# Fitting an antibody to a PqqD family protein

A glutamate sits on a helix among leucines and a methionine, a negative charge at an otherwise oily spot. It marks the site on the target, a PqqD family protein from Betaproteobacteria, where the antibody Fv studied here is placed. Every structure is a computed model, and whether a substitution strengthens, weakens or maintains binding is also calculated, not measured.

Target sequence: MKSAKLKLRPHVRLETDAEGKGGMMLDTQSGTICACNESAWASLKALKRGADADALAKGLTTIFEVDPDTARKDVLALVGELQLMDLLEQK

Starting antibody: VH: EVQLVESGGGLVQPGRSLRLSCAASGFSFRNFSMHWVRQVPGKGLEWVSGIDKRGSTTGYVKSVKGRFTISRDNAKNSLYLQMNSLRAEDTALYYCVKMDRYYHLYYFYLSWGQGTLVTVSS VL: DIQMTQSPSTLSASVGDRVTITCRASQSIDDGLAWYQQKPGKAPKFLIYKASLLQRGTPSRFSGSGDGTEFSLTISSLQPDDFATYYCLEYYSDRLTFGQGTKVEIK

Structure prediction before any mutation:
Amino acid sequence: MKSAKLKLRPHVRLETDAEGKGGMMLDTQSGTICACNESAWASLKALKRGADADALAKGLTTIFEVDPDTARKDVLALVGELQLMDLLEQK
Amino acid sequence: EVQLVESGGGLVQPGRSLRLSCAASGFSFRNFSMHWVRQVPGKGLEWVSGIDKRGSTTGYVKSVKGRFTISRDNAKNSLYLQMNSLRAEDTALYYCVKMDRYYHLYYFYLSWGQGTLVTVSS
Amino acid sequence: DIQMTQSPSTLSASVGDRVTITCRASQSIDDGLAWYQQKPGKAPKFLIYKASLLQRGTPSRFSGSGDGTEFSLTISSLQPDDFATYYCLEYYSDRLTFGQGTKVEIK
């Protein structure tokens, strides 16, 4: 699937935990702090630099032993949550 | 910004009915579950009823089930609570509440209106 | 239905004290628990969600812990602004269940 490039707004920070396997997302404008699972964390790191949904899903299948359909559903669910929270750049 | 404005409260006799309304703005109303929460003056909060974003699933606290009906109109960005067979113990300030609950980003938040007072008294 | 029980109902403390409030759920709610503060005539101010994560603006002297059925809110060094009523709230279910509250009063 080819889709628009998605990127986190600049005021969104990612704070890696001590183990390096996950972390917290901080929206510095609202002060909101979110924990997230490992797959969401992997996608958030990619979104910091910019990625489309296909690239995010492929990244998940590379990192985790998941099928492509499950990876795509997880990516779309995460992107939907980020859009509802207004944390993605508009392009 | 999120704005929730309740209306329809008042003084009524036991056994009568009231309909509460909540006008919502500043967010995509159709994408969020909505709730009514009440507070007896000087007491804590009690969840009364909730409705999912499509209006297909509703829930009620036991004391109001069968008497109250929650509904929403996504075209009008409005939430409603029909309150029938009112009792003295239904006297409270009723809040319209927007719930933000996210599962991948593990976040929770409630946005509140100012409340509308319902007094049930002889 | 889930029931939330707080203790104590009232707590007297002095500025600088360490204060702990507990909340028990009648069944497991995992970490789907929030704490909020309310002063008379004011809207609730949410302090903590997911049992231990601080909302923006929550001073670092507040901390939360717990998972399953037993939860606590701790204020490490009570400040004058902290005299208020504190409530827990479960949001694990499709409804919201509130604890009955703990009033923190000046000693």

H: and L: mark the antibody's heavy and light chains, each numbered sequentially, and residues without a prefix belong to the target.

At the start, CDR-H3 surrounds the glutamate, E81, with hydrogen bonds from the backbone of H:Y103, H:H104 and H:L105. CDR-H1 rests against L84, while the light chain meets a strand at G31 and I33. Each trial modifies the working design, the best one so far.

## CDR-H3 along the E81 helix

Trial 1. What does H:H104R do to the starting design?

Prediction: Predicted binding is greatly reduced. The histidine lies against E81 and hydrogen-bonds to it through both side chain and backbone. Arginine might seem a natural partner for glutamate, yet the model finds no reliable placement for this variant. Its long, charged side chain may fit poorly beside the helix.

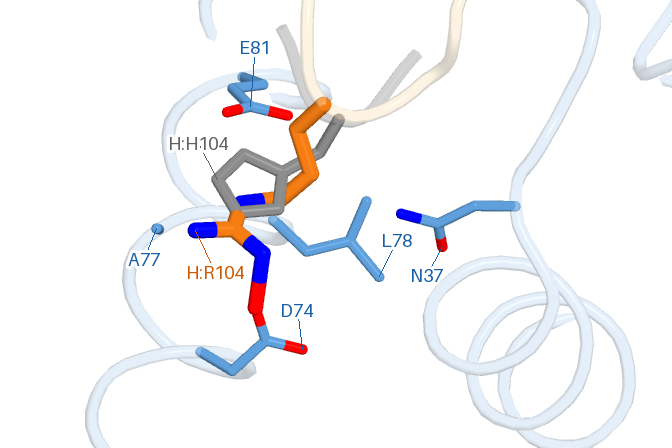
H:H104R near D74, L78 and E81, with the old side chain gray, the new one orange and target residues blue. Only one of the repeated predictions is pictured each time, with dashes for its possible hydrogen bonds; the text follows the consensus of the predictions, so the two can differ.

Trial 2. How does H:H104M fare at the same position?

Prediction: Predicted binding is improved. Methionine gives up the side-chain hydrogen bond to E81 but keeps the backbone one, and extends its packing to D74, A77 and L78. A flexible, nonpolar chain along the helix appears to be worth more than the polar contact. H:H104M enters the working design.

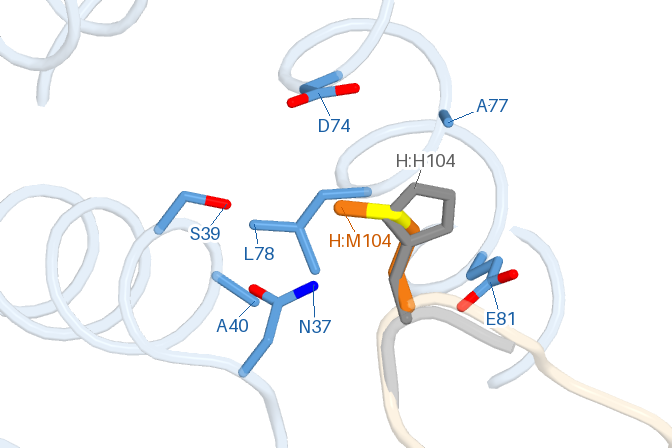
H:H104M with D74, A77, L78 and E81.

Trial 3. What follows from H:Y103P, one position earlier?

Prediction: Predicted binding is essentially unchanged. Proline, which has no amide hydrogen, loses the backbone hydrogen bond to E81 and only grazes that residue. Elsewhere, L:R56 gains a hydrogen bond to the G31 backbone, which may compensate. The working design keeps tyrosine.

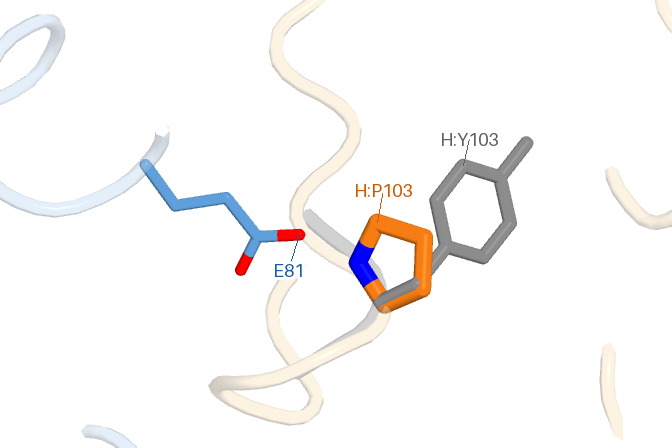
H:Y103P beside E81.

## CDR-H1 at L84

Trial 4. What is the effect of H:F32M?

Prediction: The substitution is predicted to be deleterious and is dropped. Both side chains lean on L84, so the contacts alone do not explain the loss. A rigid aromatic ring may support this edge of the interface better than a flexible chain.

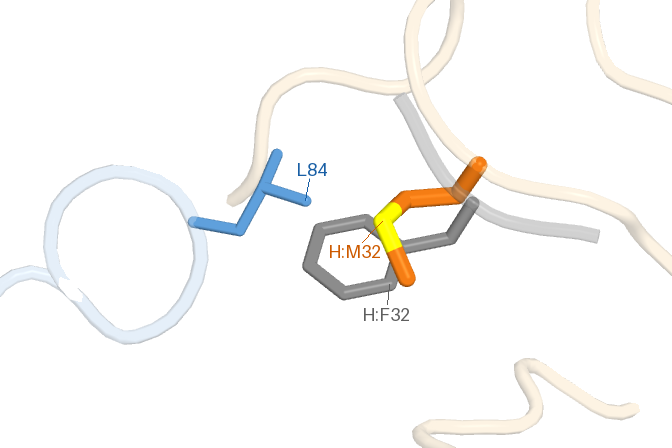
H:F32M next to L84.

## CDR-H3 between helix and strands

Trial 5. How does the design respond to H:L105G?

Prediction: There is a large predicted loss. Leucine bridges M25 and C34 on the strands and L78 and L82 on the helix. With glycine, the complex can no longer be modelled with confidence, plausibly because this hydrophobic hollow is left empty and the loop becomes looser. Leucine stays.

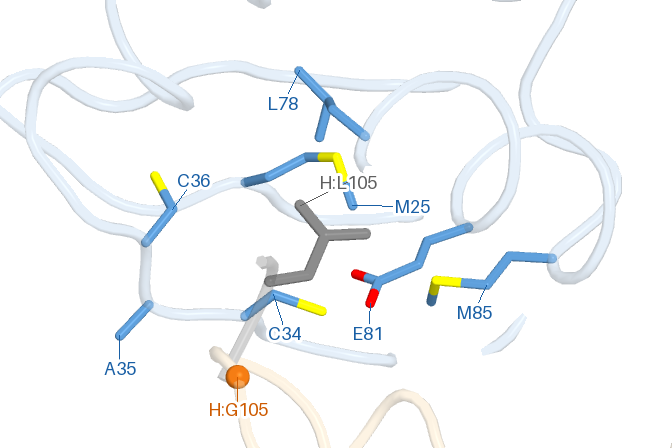
H:L105G, laid onto the earlier design's pose, among M25, C34, L78 and E81.

Trial 6. What happens with the neighboring substitution H:Y106Q?

Prediction: It brings a predicted gain. Tyrosine covers A35, C36 and N37 in a target loop, whereas glutamine touches only C36 and N37. New backbone-to-backbone hydrogen bonds join H:M104 to N37 and H:L105 to A35, and H:M104 also reaches A40. The slimmer side chain may let the main chains settle together. H:Y106Q is carried forward.

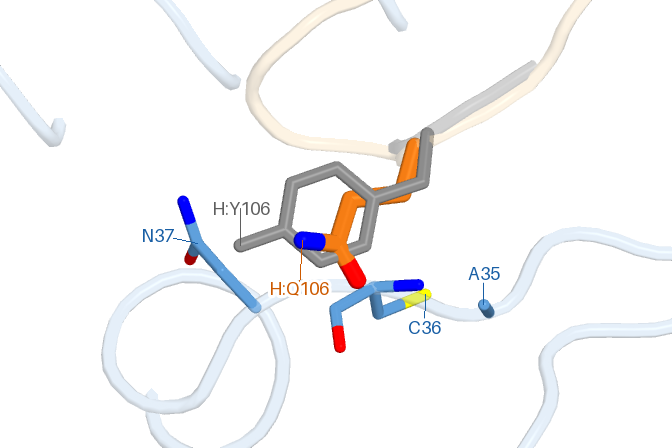
H:Y106Q against A35, C36 and N37.

## The flanking loops, CDR-H1 and CDR-L1

Trial 7. What comes of adding a hydroxyl through H:F32Y?

Prediction: This is predicted to be neutral, and it is not kept. Tyrosine brushes L84 more lightly than phenylalanine does, while L:R56 picks up packing against S30 and a hydrogen bond to its backbone. Set beside the methionine result, this suggests that the aromatic ring is the useful feature here.

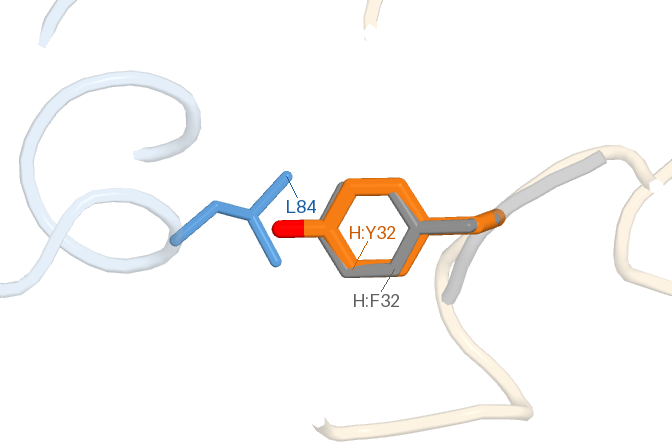
H:F32Y alongside L84.

Trial 8. What does L:G32Y do in CDR-L1?

Prediction: It leaves predicted binding about the same. Neither glycine nor tyrosine makes lasting contact with the target, so the added ring seems to have nothing to engage. Glycine remains.

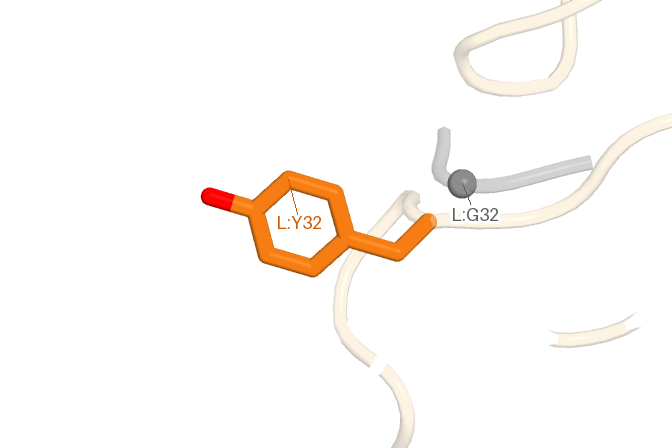
L:G32Y, with no target residue near enough to be drawn.

## CDR-H3 and CDR-L2 across the site

Trial 9. How does the combination H:Y102F/L:L54S/L:Q55D fare?

Prediction: Together the substitutions are predicted to be beneficial, and all join the working design. H:F102 lies on E81, L84 and M85, as tyrosine does. L:S54, like the leucine it replaces, only skims I33. L:D55 comes just within reach of G31, T32 and I33, where glutamine has no stable contact. The backbone hydrogen bond between H:L105 and A35 disappears. Removing a hydroxyl could suit the oily surface of L84 and M85, but the contacts offer no clear explanation, and no single substitution can take the credit.

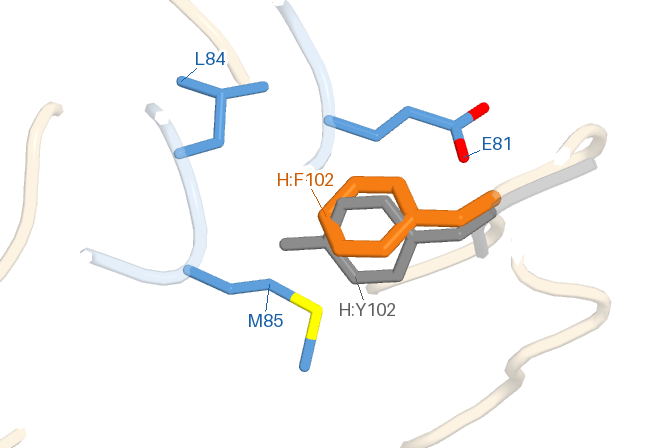
H:Y102F with E81, L84 and M85.

Trial 10. What results from H:F102Y/H:L105I/L:R56L?

Prediction: Predicted binding is reduced, and the set is discarded. The restored tyrosine keeps the same partners. Isoleucine still occupies the hydrophobic hollow and touches M85, but lacks the leucine's packing on E81 and the backbone hydrogen bond it now makes with C36. H:Q106 also leaves C36. L:L56 adds contact with L26 and I33 and a backbone hydrogen bond with G31. Isoleucine's branch near the main chain may disturb the fit at C36, although the trial does not isolate it.

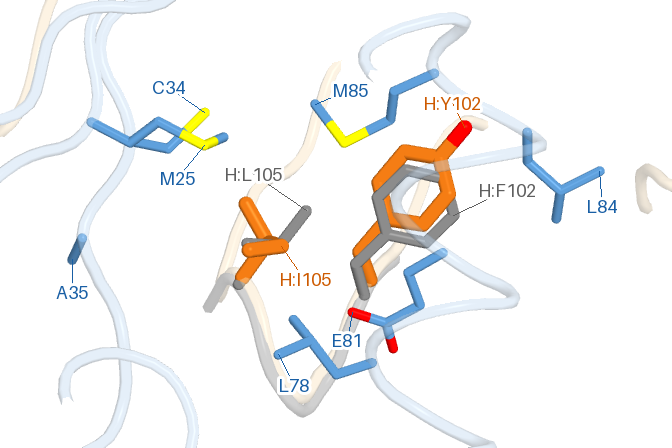
H:L105I and H:F102Y among M25, C34, L78, E81, L84 and M85.

Trial 11. What does L:R56N do on its own?

Prediction: No clear predicted gain or loss emerges. Arginine rests on G31, while asparagine also packs against S30 and hydrogen-bonds to its backbone. Meanwhile, L:L53 loses its contact with A35. Polar contacts at the rim compete with water, which may explain the small return. Arginine is retained.

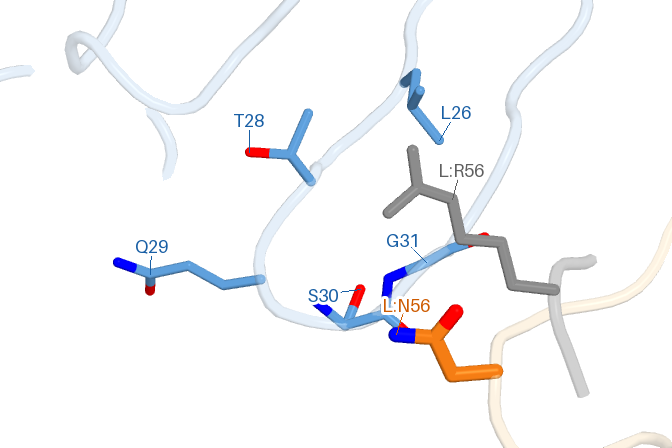
L:R56N near L26, S30 and G31.

Trial 12. What is the effect of exchanging one nonpolar residue for another in H:M104L?

Prediction: The result is a predicted loss. Leucine preserves the backbone hydrogen bonds to N37 and E81 and still meets A77, L78 and E81, but no longer reaches A40 or D74. L:L53 also parts from A35. Hydrophobicity alone seems insufficient without methionine's longer, unbranched shape, and methionine stays.

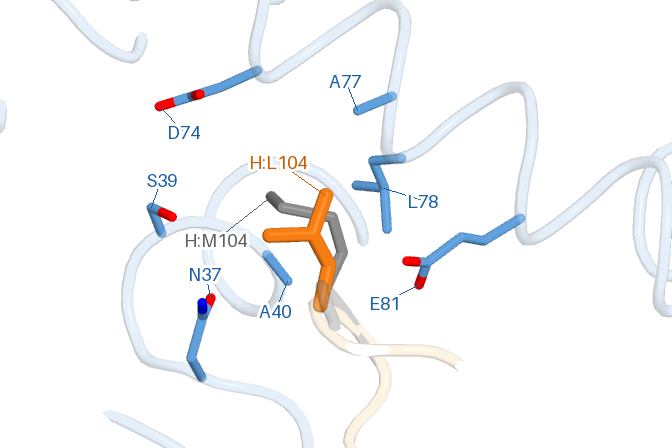
H:M104L with N37, A40, D74, A77, L78 and E81.

## The borders at L84 and the G31–C34 strand

Trial 13. How does H:F32Y behave in the current working design?

Prediction: Predicted binding is again effectively unchanged. This time tyrosine keeps the packing on L84 and adds a hydrogen bond to its backbone. That bond may only repay the cost of taking the hydroxyl out of water. Phenylalanine remains.

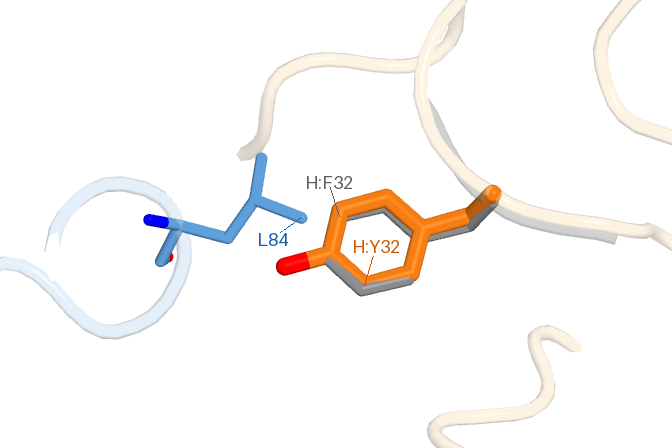
H:F32Y beside L84.

Trial 14. What happens with H:N31F/H:L105V/H:Y107D?

Prediction: The set is predicted to be strongly deleterious and is dropped. Beforehand, H:N31 touches L84, H:L105 fills the hollow, and H:Y107 lies across T32, C34 and M85. Afterward, no dependable binding arrangement is found. Valine may be too short, and aspartate puts a charge by a largely nonpolar patch, but their effects cannot be separated from each other or from that of the bulkier H:F31.

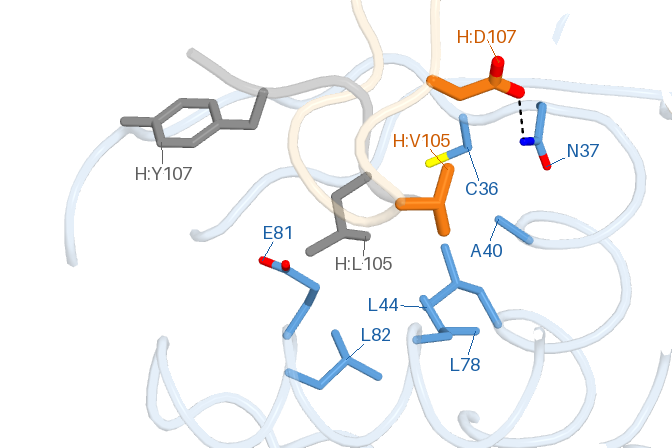
H:L105V and H:Y107D, shown with C36, L78, E81 and L82.

Trial 15. How does H:F102M/H:Y107F/L:K50R compare with the working design?

Prediction: Its predicted binding is reduced, so nothing is adopted. Both heavy-chain positions keep their packing partners. L:R50 hydrogen-bonds to the A35 backbone in place of lysine's packing there, and H:Q106 trades contact with C36 for a hydrogen bond to the N37 backbone. The cost could lie in that shift, the missing ring of H:F102 or the missing hydroxyl of H:Y107. The contacts do not settle which.

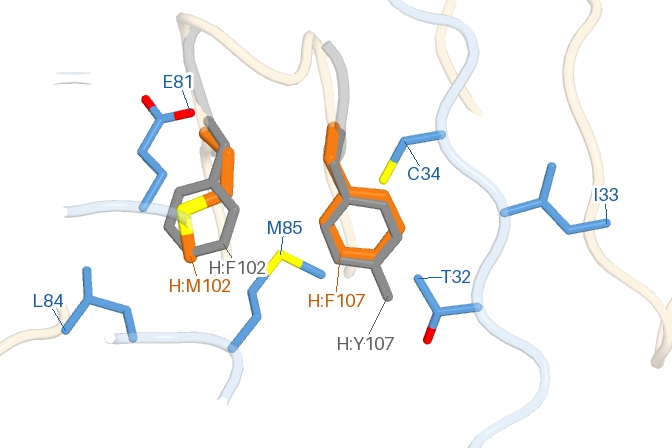
H:Y107F and H:F102M near T32, C34, E81, L84 and M85.

Trial 16. What comes of H:Y107I/L:L53F/L:R56Q?

Prediction: The combination gives a predicted loss and is set aside. Isoleucine keeps tyrosine's contacts with C34 and M85 but not T32. L:F53 meets A35 as leucine does, and L:Q56 adds contact with L26 and a backbone hydrogen bond with G31. In the center, H:M104 loses both A40 and its hydrogen bond with N37, and H:Q106 loses C36. Loosening CDR-H3 probably outweighs the additions at the rim, whichever substitution causes it.

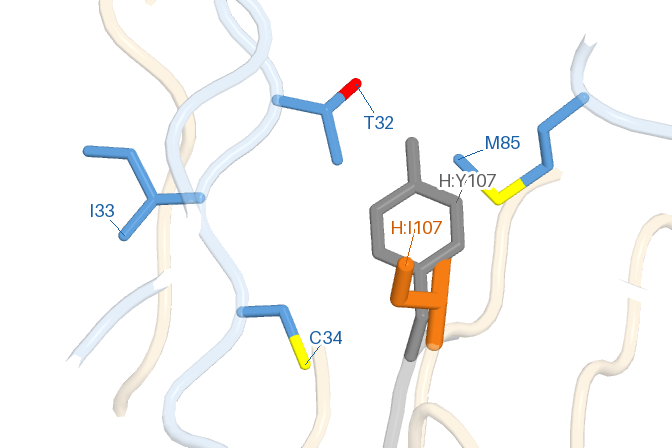
H:Y107I with T32, I33, C34 and M85.

## The whole interface

The best design is the one from trial 9, carrying H:Y102F/H:H104M/H:Y106Q/L:L54S/L:Q55D. Its predicted binding is greatly improved over the start, and its interface is modelled with confidence.

Final antibody: VH: EVQLVESGGGLVQPGRSLRLSCAASGFSFRNFSMHWVRQVPGKGLEWVSGIDKRGSTTGYVKSVKGRFTISRDNAKNSLYLQMNSLRAEDTALYYCVKMDRFYMLQYFYLSWGQGTLVTVSS VL: DIQMTQSPSTLSASVGDRVTITCRASQSIDDGLAWYQQKPGKAPKFLIYKASLSDRGTPSRFSGSGDGTEFSLTISSLQPDDFATYYCLEYYSDRLTFGQGTKVEIK

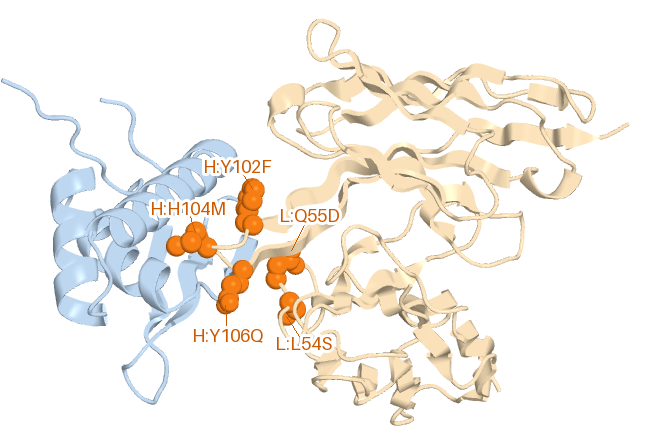
The final complex, with the target pale blue, the antibody pale orange and side chains that differ from the start as orange spheres.

The predictions favor a CDR-H3 that holds E81 through backbone hydrogen bonds while its side chains cover the nonpolar surroundings. H:M104 supplies a long, unbranched, uncharged chain along the helix, and H:L105 fills the hollow between M25, C34, L78 and L82. Next to them, the slim, polar H:Q106 is preferred to tyrosine, apparently leaving room for backbone pairing with C36 and N37.

Around this core, the predictions favor an aromatic ring at H:F32. They are also consistent with keeping the aromatic H:F102 and H:Y107, though these are varied only in combinations. They argue against arginine or leucine in place of H:M104, against glycine in place of H:L105 and, less certainly, against valine or isoleucine there. Extra hydrogen bonds at the rim bring no clear predicted gain, so they are a poor trade for a close fit in the center.